# A minibinder against dTDP-6-deoxy-L-talose 4-dehydrogenase

The target is dTDP-6-deoxy-L-talose 4-dehydrogenase (NAD(+)) from Pseudomonadota, and the binder has 68 residues. All structures and binding effects here are computed, and none has been checked by experiment.

Target sequence: MKIAVTGANGYIGRYVLPLLVARGHEVLAISNRVDQTDEAGLRWLEADLLDTEACRRVMIENRSEGLLHLAWYAEHGKFWTAPENFAWMQTTSCLLEAFRDAGGRRAVLAGTCAEYDWSYGYCVEDKTPLAPRSIYGKCKDETRQFAEAFCQANGIGFAWARIFFPYGPGEPEARLLPSVLRSLCLGQPVKCSHGRQFRDFIHVSDAAAALTHLLVTSQKNGAFNIASGEPMRLGALVQLCANHFPEALPIEFGAVPVAADDPPMLVGSAEKLLESGWCPQISVDEGIARYVKHYVDLLRG

Starting binder: SKYLEIAKKELSEDEFKAHEKFLKKFIKELEKDDDEEWKLNMLQWVIGGRKKTEELYSKRTGKKLKKN

This is the structural model for those sequences.
């Protein structure tokens, strides 16, 4: 199948591309910055999708049967309130129209756990209320509503992927685990919140496999949590990292304040994704072991 | 466990069946903590959401639940 992937040079995109190629698909990897070389079954295309004329031209000229749309403004600490969220809503509408006109048949678009009402700690598709608090969450949920209606009206298979917390090599450096692992590798104290909050951490390779599965294996439509379904205490995850460093100092729990609006729990049901035929391959123990090795190798070399 | 019985009592039969697998994992993690009030608040968050948790906490303690 011919597949267009937006955000292809991003964290999750880099894990999805080899999965699609290995399955014999012809992949068009679209990014606003490309320094990669084409490979058998994988062609790179540099485009500014926020330019709606370029967005339409790219899709019409390259005529893909499948679409994985991962591109969105994602600068850490800024994306929650950024005006770029409104531009990406508009771009996504343009992208879907061009995809239809190009003969597109199935689309998977990246949503977010931020679409849920965070006053509920366990998020179940089609049951937990959608009451996003941020501009980011609101724009994502409005995009989902458009995309769902648009694809249904045009006979396009559609899945909306609400992504929880992917972790693993290549994660943006400003996030929790990169910071913790860097401090451990450098022999510095690890400072943490009280660490009692629960989050849903899913290995990025399992998240990428889920997105691939929803696009090329599953025929199921609707919203799917991209989640492990496993409640993980933040402090337990940080301790698991530290256990790989025999000379690590005790973690300084409570040294970092928790934001007033930070939910004490945010975990996604994985049951809908599991019932669709997806199966996680990487335990948290294995995932953290790989992530530790990545940082040891990185900082030594 | 008392937390599983609370969940059975608070959820409809269909809701409980849909949550049961997760609740067992979650309660297992909760039981690792000694803070009974925190464990109860976390369970109530899962089954009833924040508003109900705040109401029940206020009834039990006479205090306002913190927003973190």
């Amino acid at each position: 199948m011919k597949i267009a992937v937006t955000g292809a040079n991003g964290y999750i995109g880099r894990y999805v591309l080899p999965l699609l190629v290995a399955r014999g698909h012809e992949v068009l990897a679209i990014s606003n910055r490309v320094d990669q070389t084409d490979e058998a079954g994988l062609r790179w295309l540099e485009a500014d999708l926020l330019d709606t004329e370029a967005c339409r031209r790219v899709m019409i000229e390259n005529r893909s049967e499948g679409l994985l749309h991962l591109a969105w403004y994602a600068e850490h600490g800024k994306f929650w309130t950024a005006p770029e969220n409104f531009a990406w809503m508009q771009t996504t509408s343009c992208l879907l129209e061009a995809f239809r006109d190009a003969g597109g048949r199935r689309a998977v678009l990246a949503g977010t756990c931020a679409e849920y009402d965070w006053s509920y700690g366990y998020c179940v598709e089609d049951k937990t209320p959608l009451a996003p608090r941020s501009i980011y969450g609101k724009c994502k949920d409005e995009t989902r509503q458009f995309a769902e209606a648009f694809c249904q009206a045009n006979g396009i298979g559609f899945a909306w992927a609400r992504i929880f917390f992917p972790y693993g090599p290549g994660e943006p450096e400003a996030r929790l685990l990169p910071s913790v692992l860097r401090s451990l590798c450098l022999g510095q104290p690890v400072k943490c919140s009280h660490g009692r909050q629960f989050r849903d951490f899913i290995h990025v390779s399992d998240a990428a496999a889920a997105l691939t599965h929803l696009l090329v294996t599953s025929q199921k439509n609707g919203a799917f949590n991209i989640a492990s379904g496993e409640p993980m205490r933040l402090g337990a995850l940080v301790q698991l990292c530290a256990n790989h460093f025999p000379e690590a100092l005790p973690i300084e729990f409570g040294a970092v304040p928790v934001a007033a609006d930070d939910p004490p729990m945010l975990v996604g049901s994985a049951e809908k994704l599991l019932e669709s035929g997806w199966c996680p391959q990487i335990s948290v123990d294995e995932g953290i072991a790989r992530y530790v090795k990545h940082y040891v190798d990185l900082l030594r070399g | 466990s008392k937390y599983l019985e609370i969940a059975k009592k608070e959820l409809s039969e269909d809701e409980f069946k849909a949550h049961e697998k997760f609740l067992k994992k979650f309660i297992k993690e909760l039981e690792k903590d000694d803070d009974e009030e925190w464990k109860l608040n976390m369970l109530q968050w899962v089954i009833g959401g924040r508003k109900k948790t705040e109401e029940l906490y206020s009834k039990r303690t006479g205090k306002k639940l913190k927003k973190n």

Below, positions up to 68 belong to the binder and those above 100 to the target. The starting design lays helices 2 and 3 across the target's Y122, F198, P231, P264 and M265. In the loop between these helices, D33 and D35 pair with the target's arginines. Each candidate is compared with the reference, the best design so far.

## Around the ends of helix 2

What does E29Q/K32Y/W38Y do near the target's R196?

It is expected to hurt. Q29 still touches F198, but Y32 makes no lasting contact. On helix 3, Y38 hydrogen-bonds to R196's backbone while giving up tryptophan's contacts with F198 and R233. D35 also loses its salt bridge to R196. No single change can be blamed.

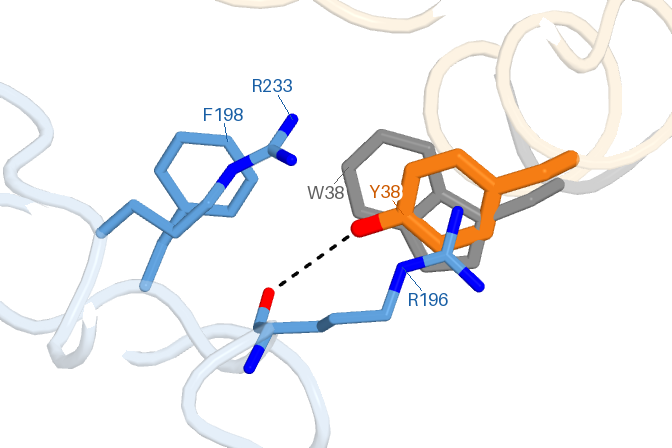
W38Y beside R196, F198 and R233, with the old side chain gray, the new one orange and target residues blue. Each close-up shows one of several predicted models, with close polar atoms joined by dashes; the text goes by what most predictions agree on, which may be fewer bonds.

How does H19L fare on helix 2?

This candidate is a better predicted binder and becomes the reference. Both side chains rest against the target's Y122, so nonpolar leucine may simply suit that ring better than polar histidine does.

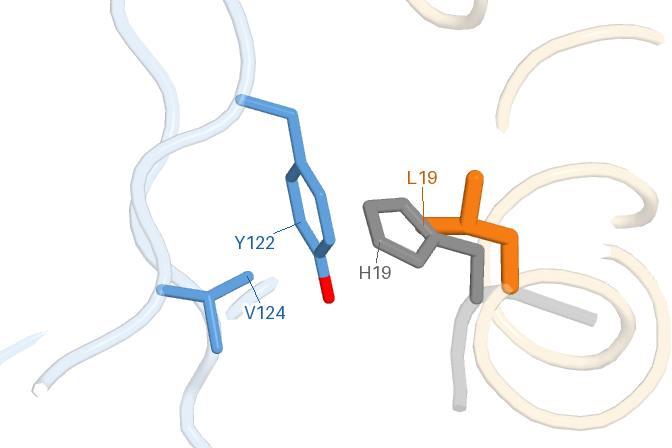
H19L with the target's Y122 and V124.

## The acidic loop and the face of helix 2

What follows from D35H in the loop?

Predicted binding is far worse. Histidine touches R196 but does not replace aspartate's salt bridge, and W38 loses contact with F198. A negative charge here appears important beside the arginine.

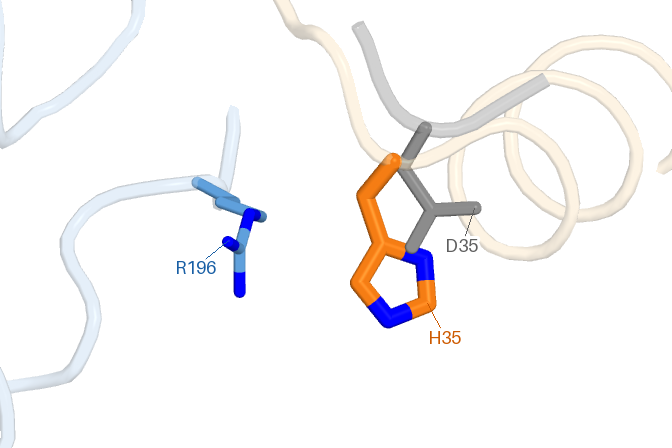
D35H next to the target's R196.

What is the effect of F22M on helix 2?

It is expected to hurt greatly. Phenylalanine spans the target's Y122, P231, M265 and V267, whereas methionine reaches only Y122 and P231. The reference's salt bridge from K21 to E271 also disappears. A flexible chain probably covers this patch less well than a flat ring.

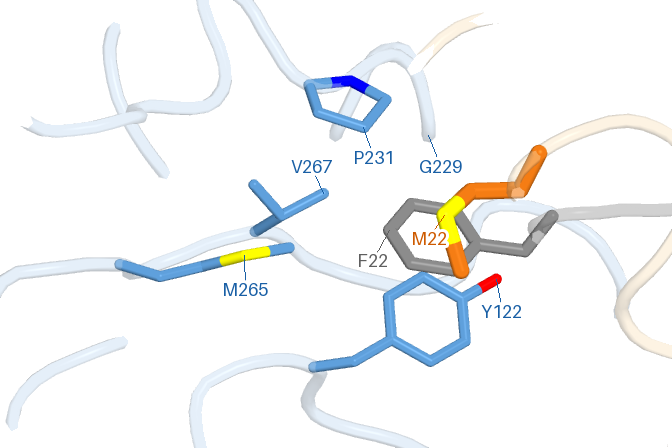
F22M among the target's Y122, P231, M265 and V267.

What happens when D33E lengthens a loop side chain?

Predicted binding is about the same, so the reference stays. Glutamate keeps the salt bridge to R233 and drops the one to R196, which suggests the latter is dispensable.

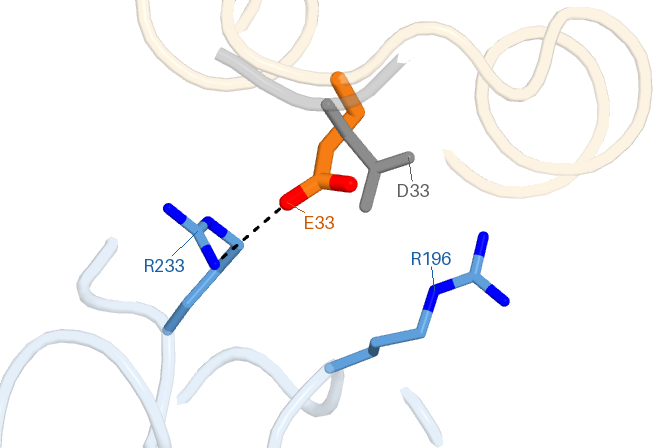
D33E with the target's R196 and R233.

How does F22Y/V46A/N68Q compare?

It is a much poorer predicted binder. Y22 retains Y122 and M265 but loses P231 and V267. On helix 3, A46 still touches M265, although M42 no longer does, and the terminal Q68 loses a marginal contact. Tyrosine's hydroxyl may fit the nonpolar patch badly, but its effect is not isolated.

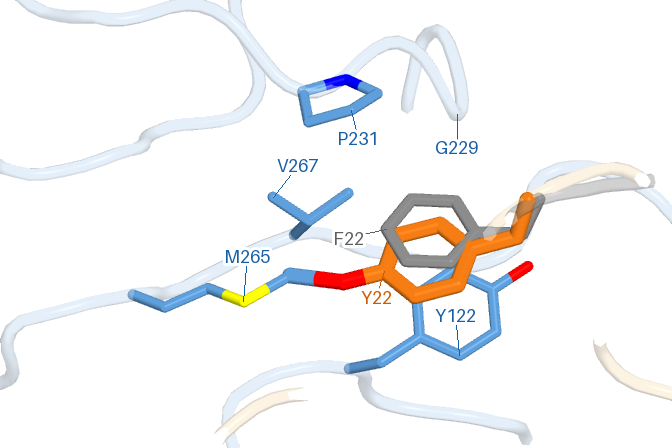
F22Y with the target's Y122, P231, M265 and V267.

What comes of E29K/L30N/N68V?

The candidate is predicted to bind far worse, with no reliable placement on the target. E29 and L30 previously lay against F198, while N68 only grazed V258, A259 and D262. Added positive charge near the arginines and the loss of nonpolar leucine are both plausible causes.

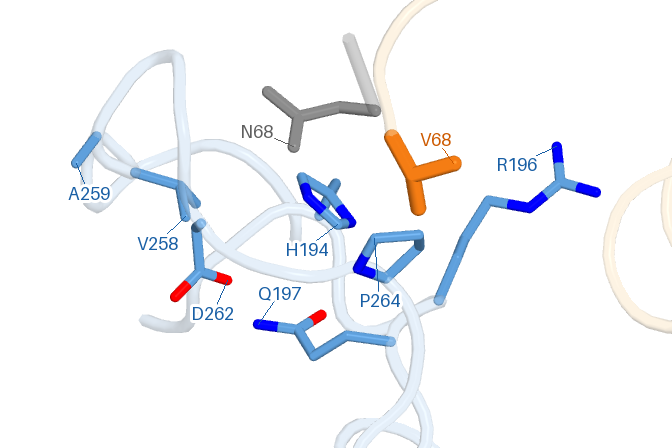
N68V near the target's V258, A259 and D262.

What does the charge reversal K25D do on helix 2?

It is expected to hurt severely, and the binder's position becomes uncertain. Lysine lay along the target's E230 and P231 and formed a salt bridge with E230. Aspartate is shorter and would likely repel that glutamate.

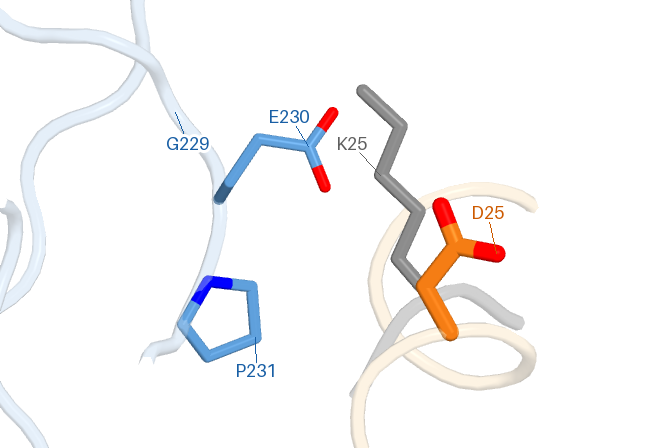
K25D beside the target's G229, E230 and P231.

How does D33S fare in the loop?

It makes little difference to predicted binding and is not kept. Serine gives up both salt bridges and merely brushes R196, while W38 gains contact with R233. Unlike position 35, this position seems not to need its charge.

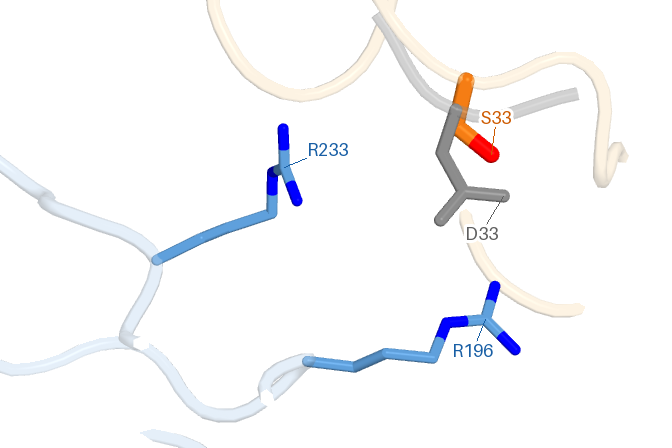
D33S facing the target's R196 and R233.

## Aromatic contacts on both helices

What is the result of K21Y/W38Q/W45L?

This is a poorer predicted binder. Y21 loses the salt bridge to E271, and Q38 leaves R196 and F198. L45 keeps P264 and trades contact with S119 for a backbone hydrogen bond to G121. Although V46 gains Y122, D33 and D35 lose their bridges to R196, and M42 leaves M265. The cost cannot be assigned to one change.

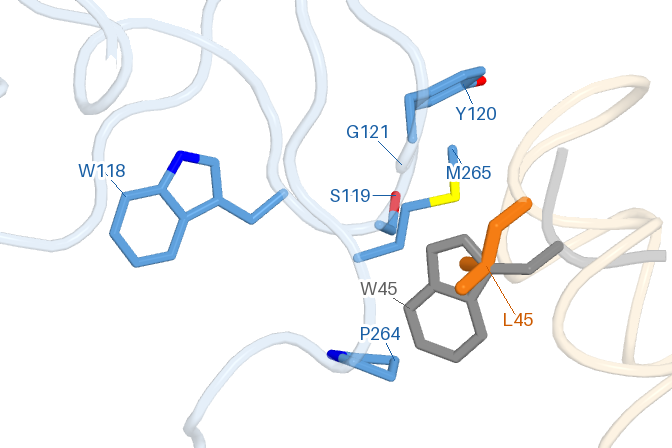
W45L with the target's S119, G121, P264 and M265.

What about F22L?

Predicted binding is much worse, and no dependable binding position emerges. Leucine is nonpolar but lacks the broad ring that spanned Y122, P231, M265 and V267. As with methionine, hydrophobicity alone seems insufficient.

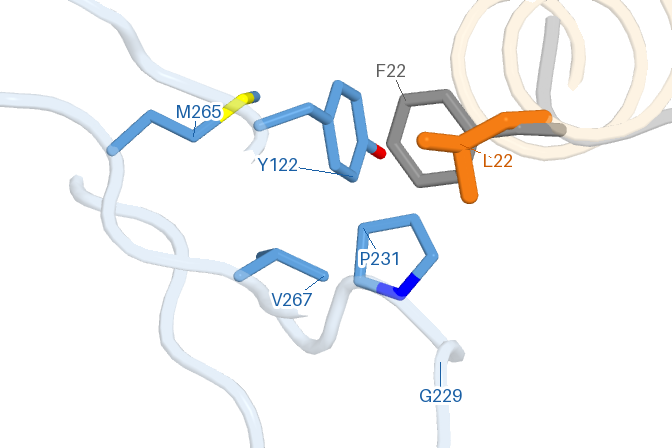
F22L with the target's Y122, P231, M265 and V267.

How does F22N/W38D/R50H behave?

It is predicted to bind about as well as the reference, which is retained. The binder shifts: N22 hydrogen-bonds to Y122, D38 forms salt bridges with R196 and R233, and H50 touches Y122 where R50 met S119. F26 gains Y122 and V267, and K25 hydrogen-bonds to G229's backbone. Meanwhile L19 leaves Y122, K21 loses E271 and D33 loses R196. The new arrangement may compensate for the missing phenylalanine, so asparagine alone is not shown to be harmless.

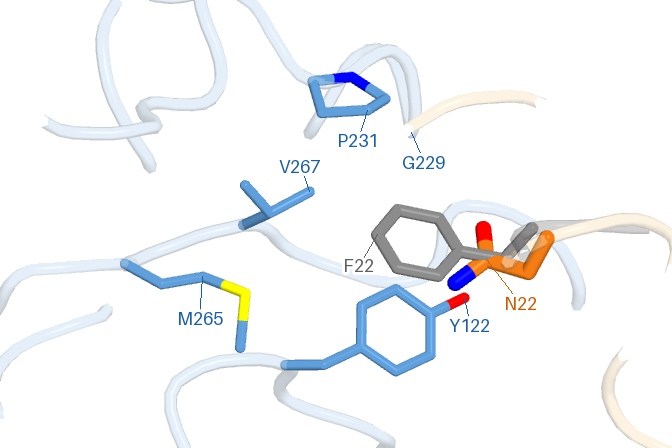
F22N with the target's Y122, P231, M265 and V267.

## Along helix 3

What does Y57D do?

It is expected to help, and this candidate becomes the reference. Neither residue holds a steady target contact in this comparison. W45 gains G121, while F26 loses P231 and R50 loses its backbone hydrogen bond to S119. These contacts do not clearly explain the gain.

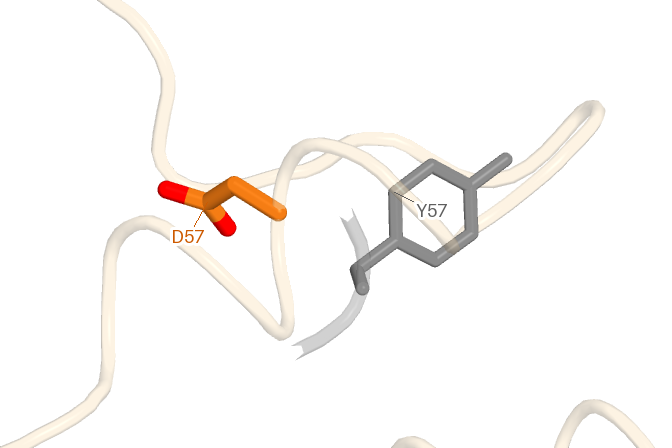
Y57D, with the old binder laid onto the new pose and no target residue close enough to draw.

How does W38F/G49N/R50V compare?

It is predicted to bind better, and all three changes are kept. F38 holds R196 but gives up F198. Where glycine only skimmed S119, N49 touches Y120 and hydrogen-bonds to the backbones of S119 and Y120. V50 drops arginine's faint contacts. E29 gains contacts with M232 and R233, including a hydrogen bond to R233's backbone, while F22 loses V267. The new hydrogen bonds may contribute, but no change is tested alone.

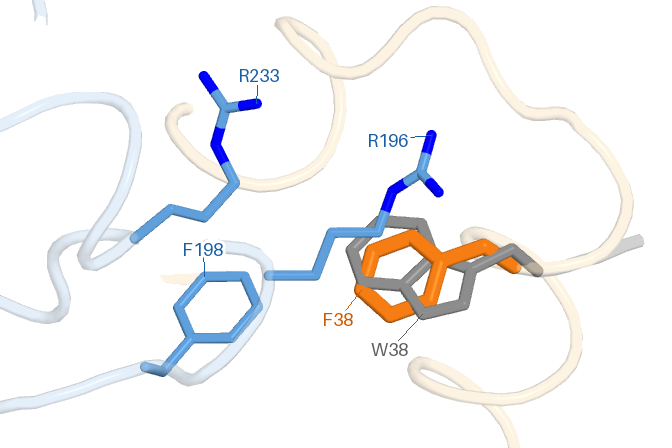
W38F beside the target's R196, F198 and R233.

## The whole interface

The best design combines H19L/W38F/G49N/R50V/Y57D and is a far better predicted binder than the start, with a confidently modeled interface. Helix 3 now reaches the target's D126, K127 and P129, and both E54 and D57 form salt bridges with K127.

Final binder: SKYLEIAKKELSEDEFKALEKFLKKFIKELEKDDDEEFKLNMLQWVIGNVKKTEELDSKRTGKKLKKN

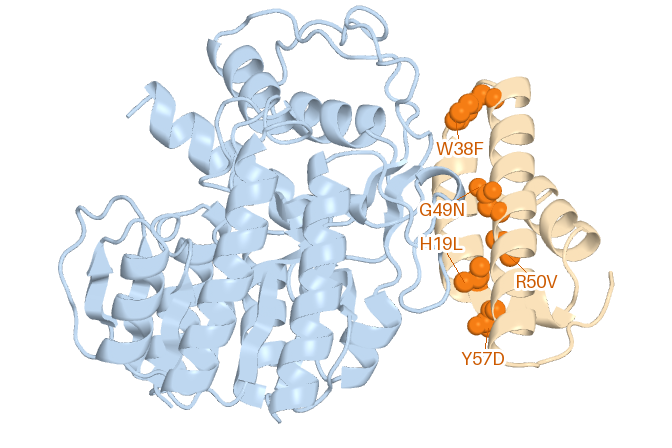
The final complex, with the target pale blue, the binder pale orange and side chains that differ from the start as orange spheres.

The predictions favor a nonpolar center with matched charges around it. In this pose, the binder does best with phenylalanine at 22 over the target's Y122, P231 and M265, and leucine at 19 against Y122. F26, L30, M42 and W45 complete the cover of F198, P264 and M265, though none is tested alone.

At the edges, the predictions favor lysine at 25 opposite E230 and aspartate at 35 opposite R196, while 33 tolerates glutamate or serine. Aspartate is preferred to tyrosine at 57, and F38, N49 and V50 are supported only as a set. The changes to avoid are methionine or leucine at 22, an acid at 25, histidine at 35, and the combination E29K/L30N/N68V.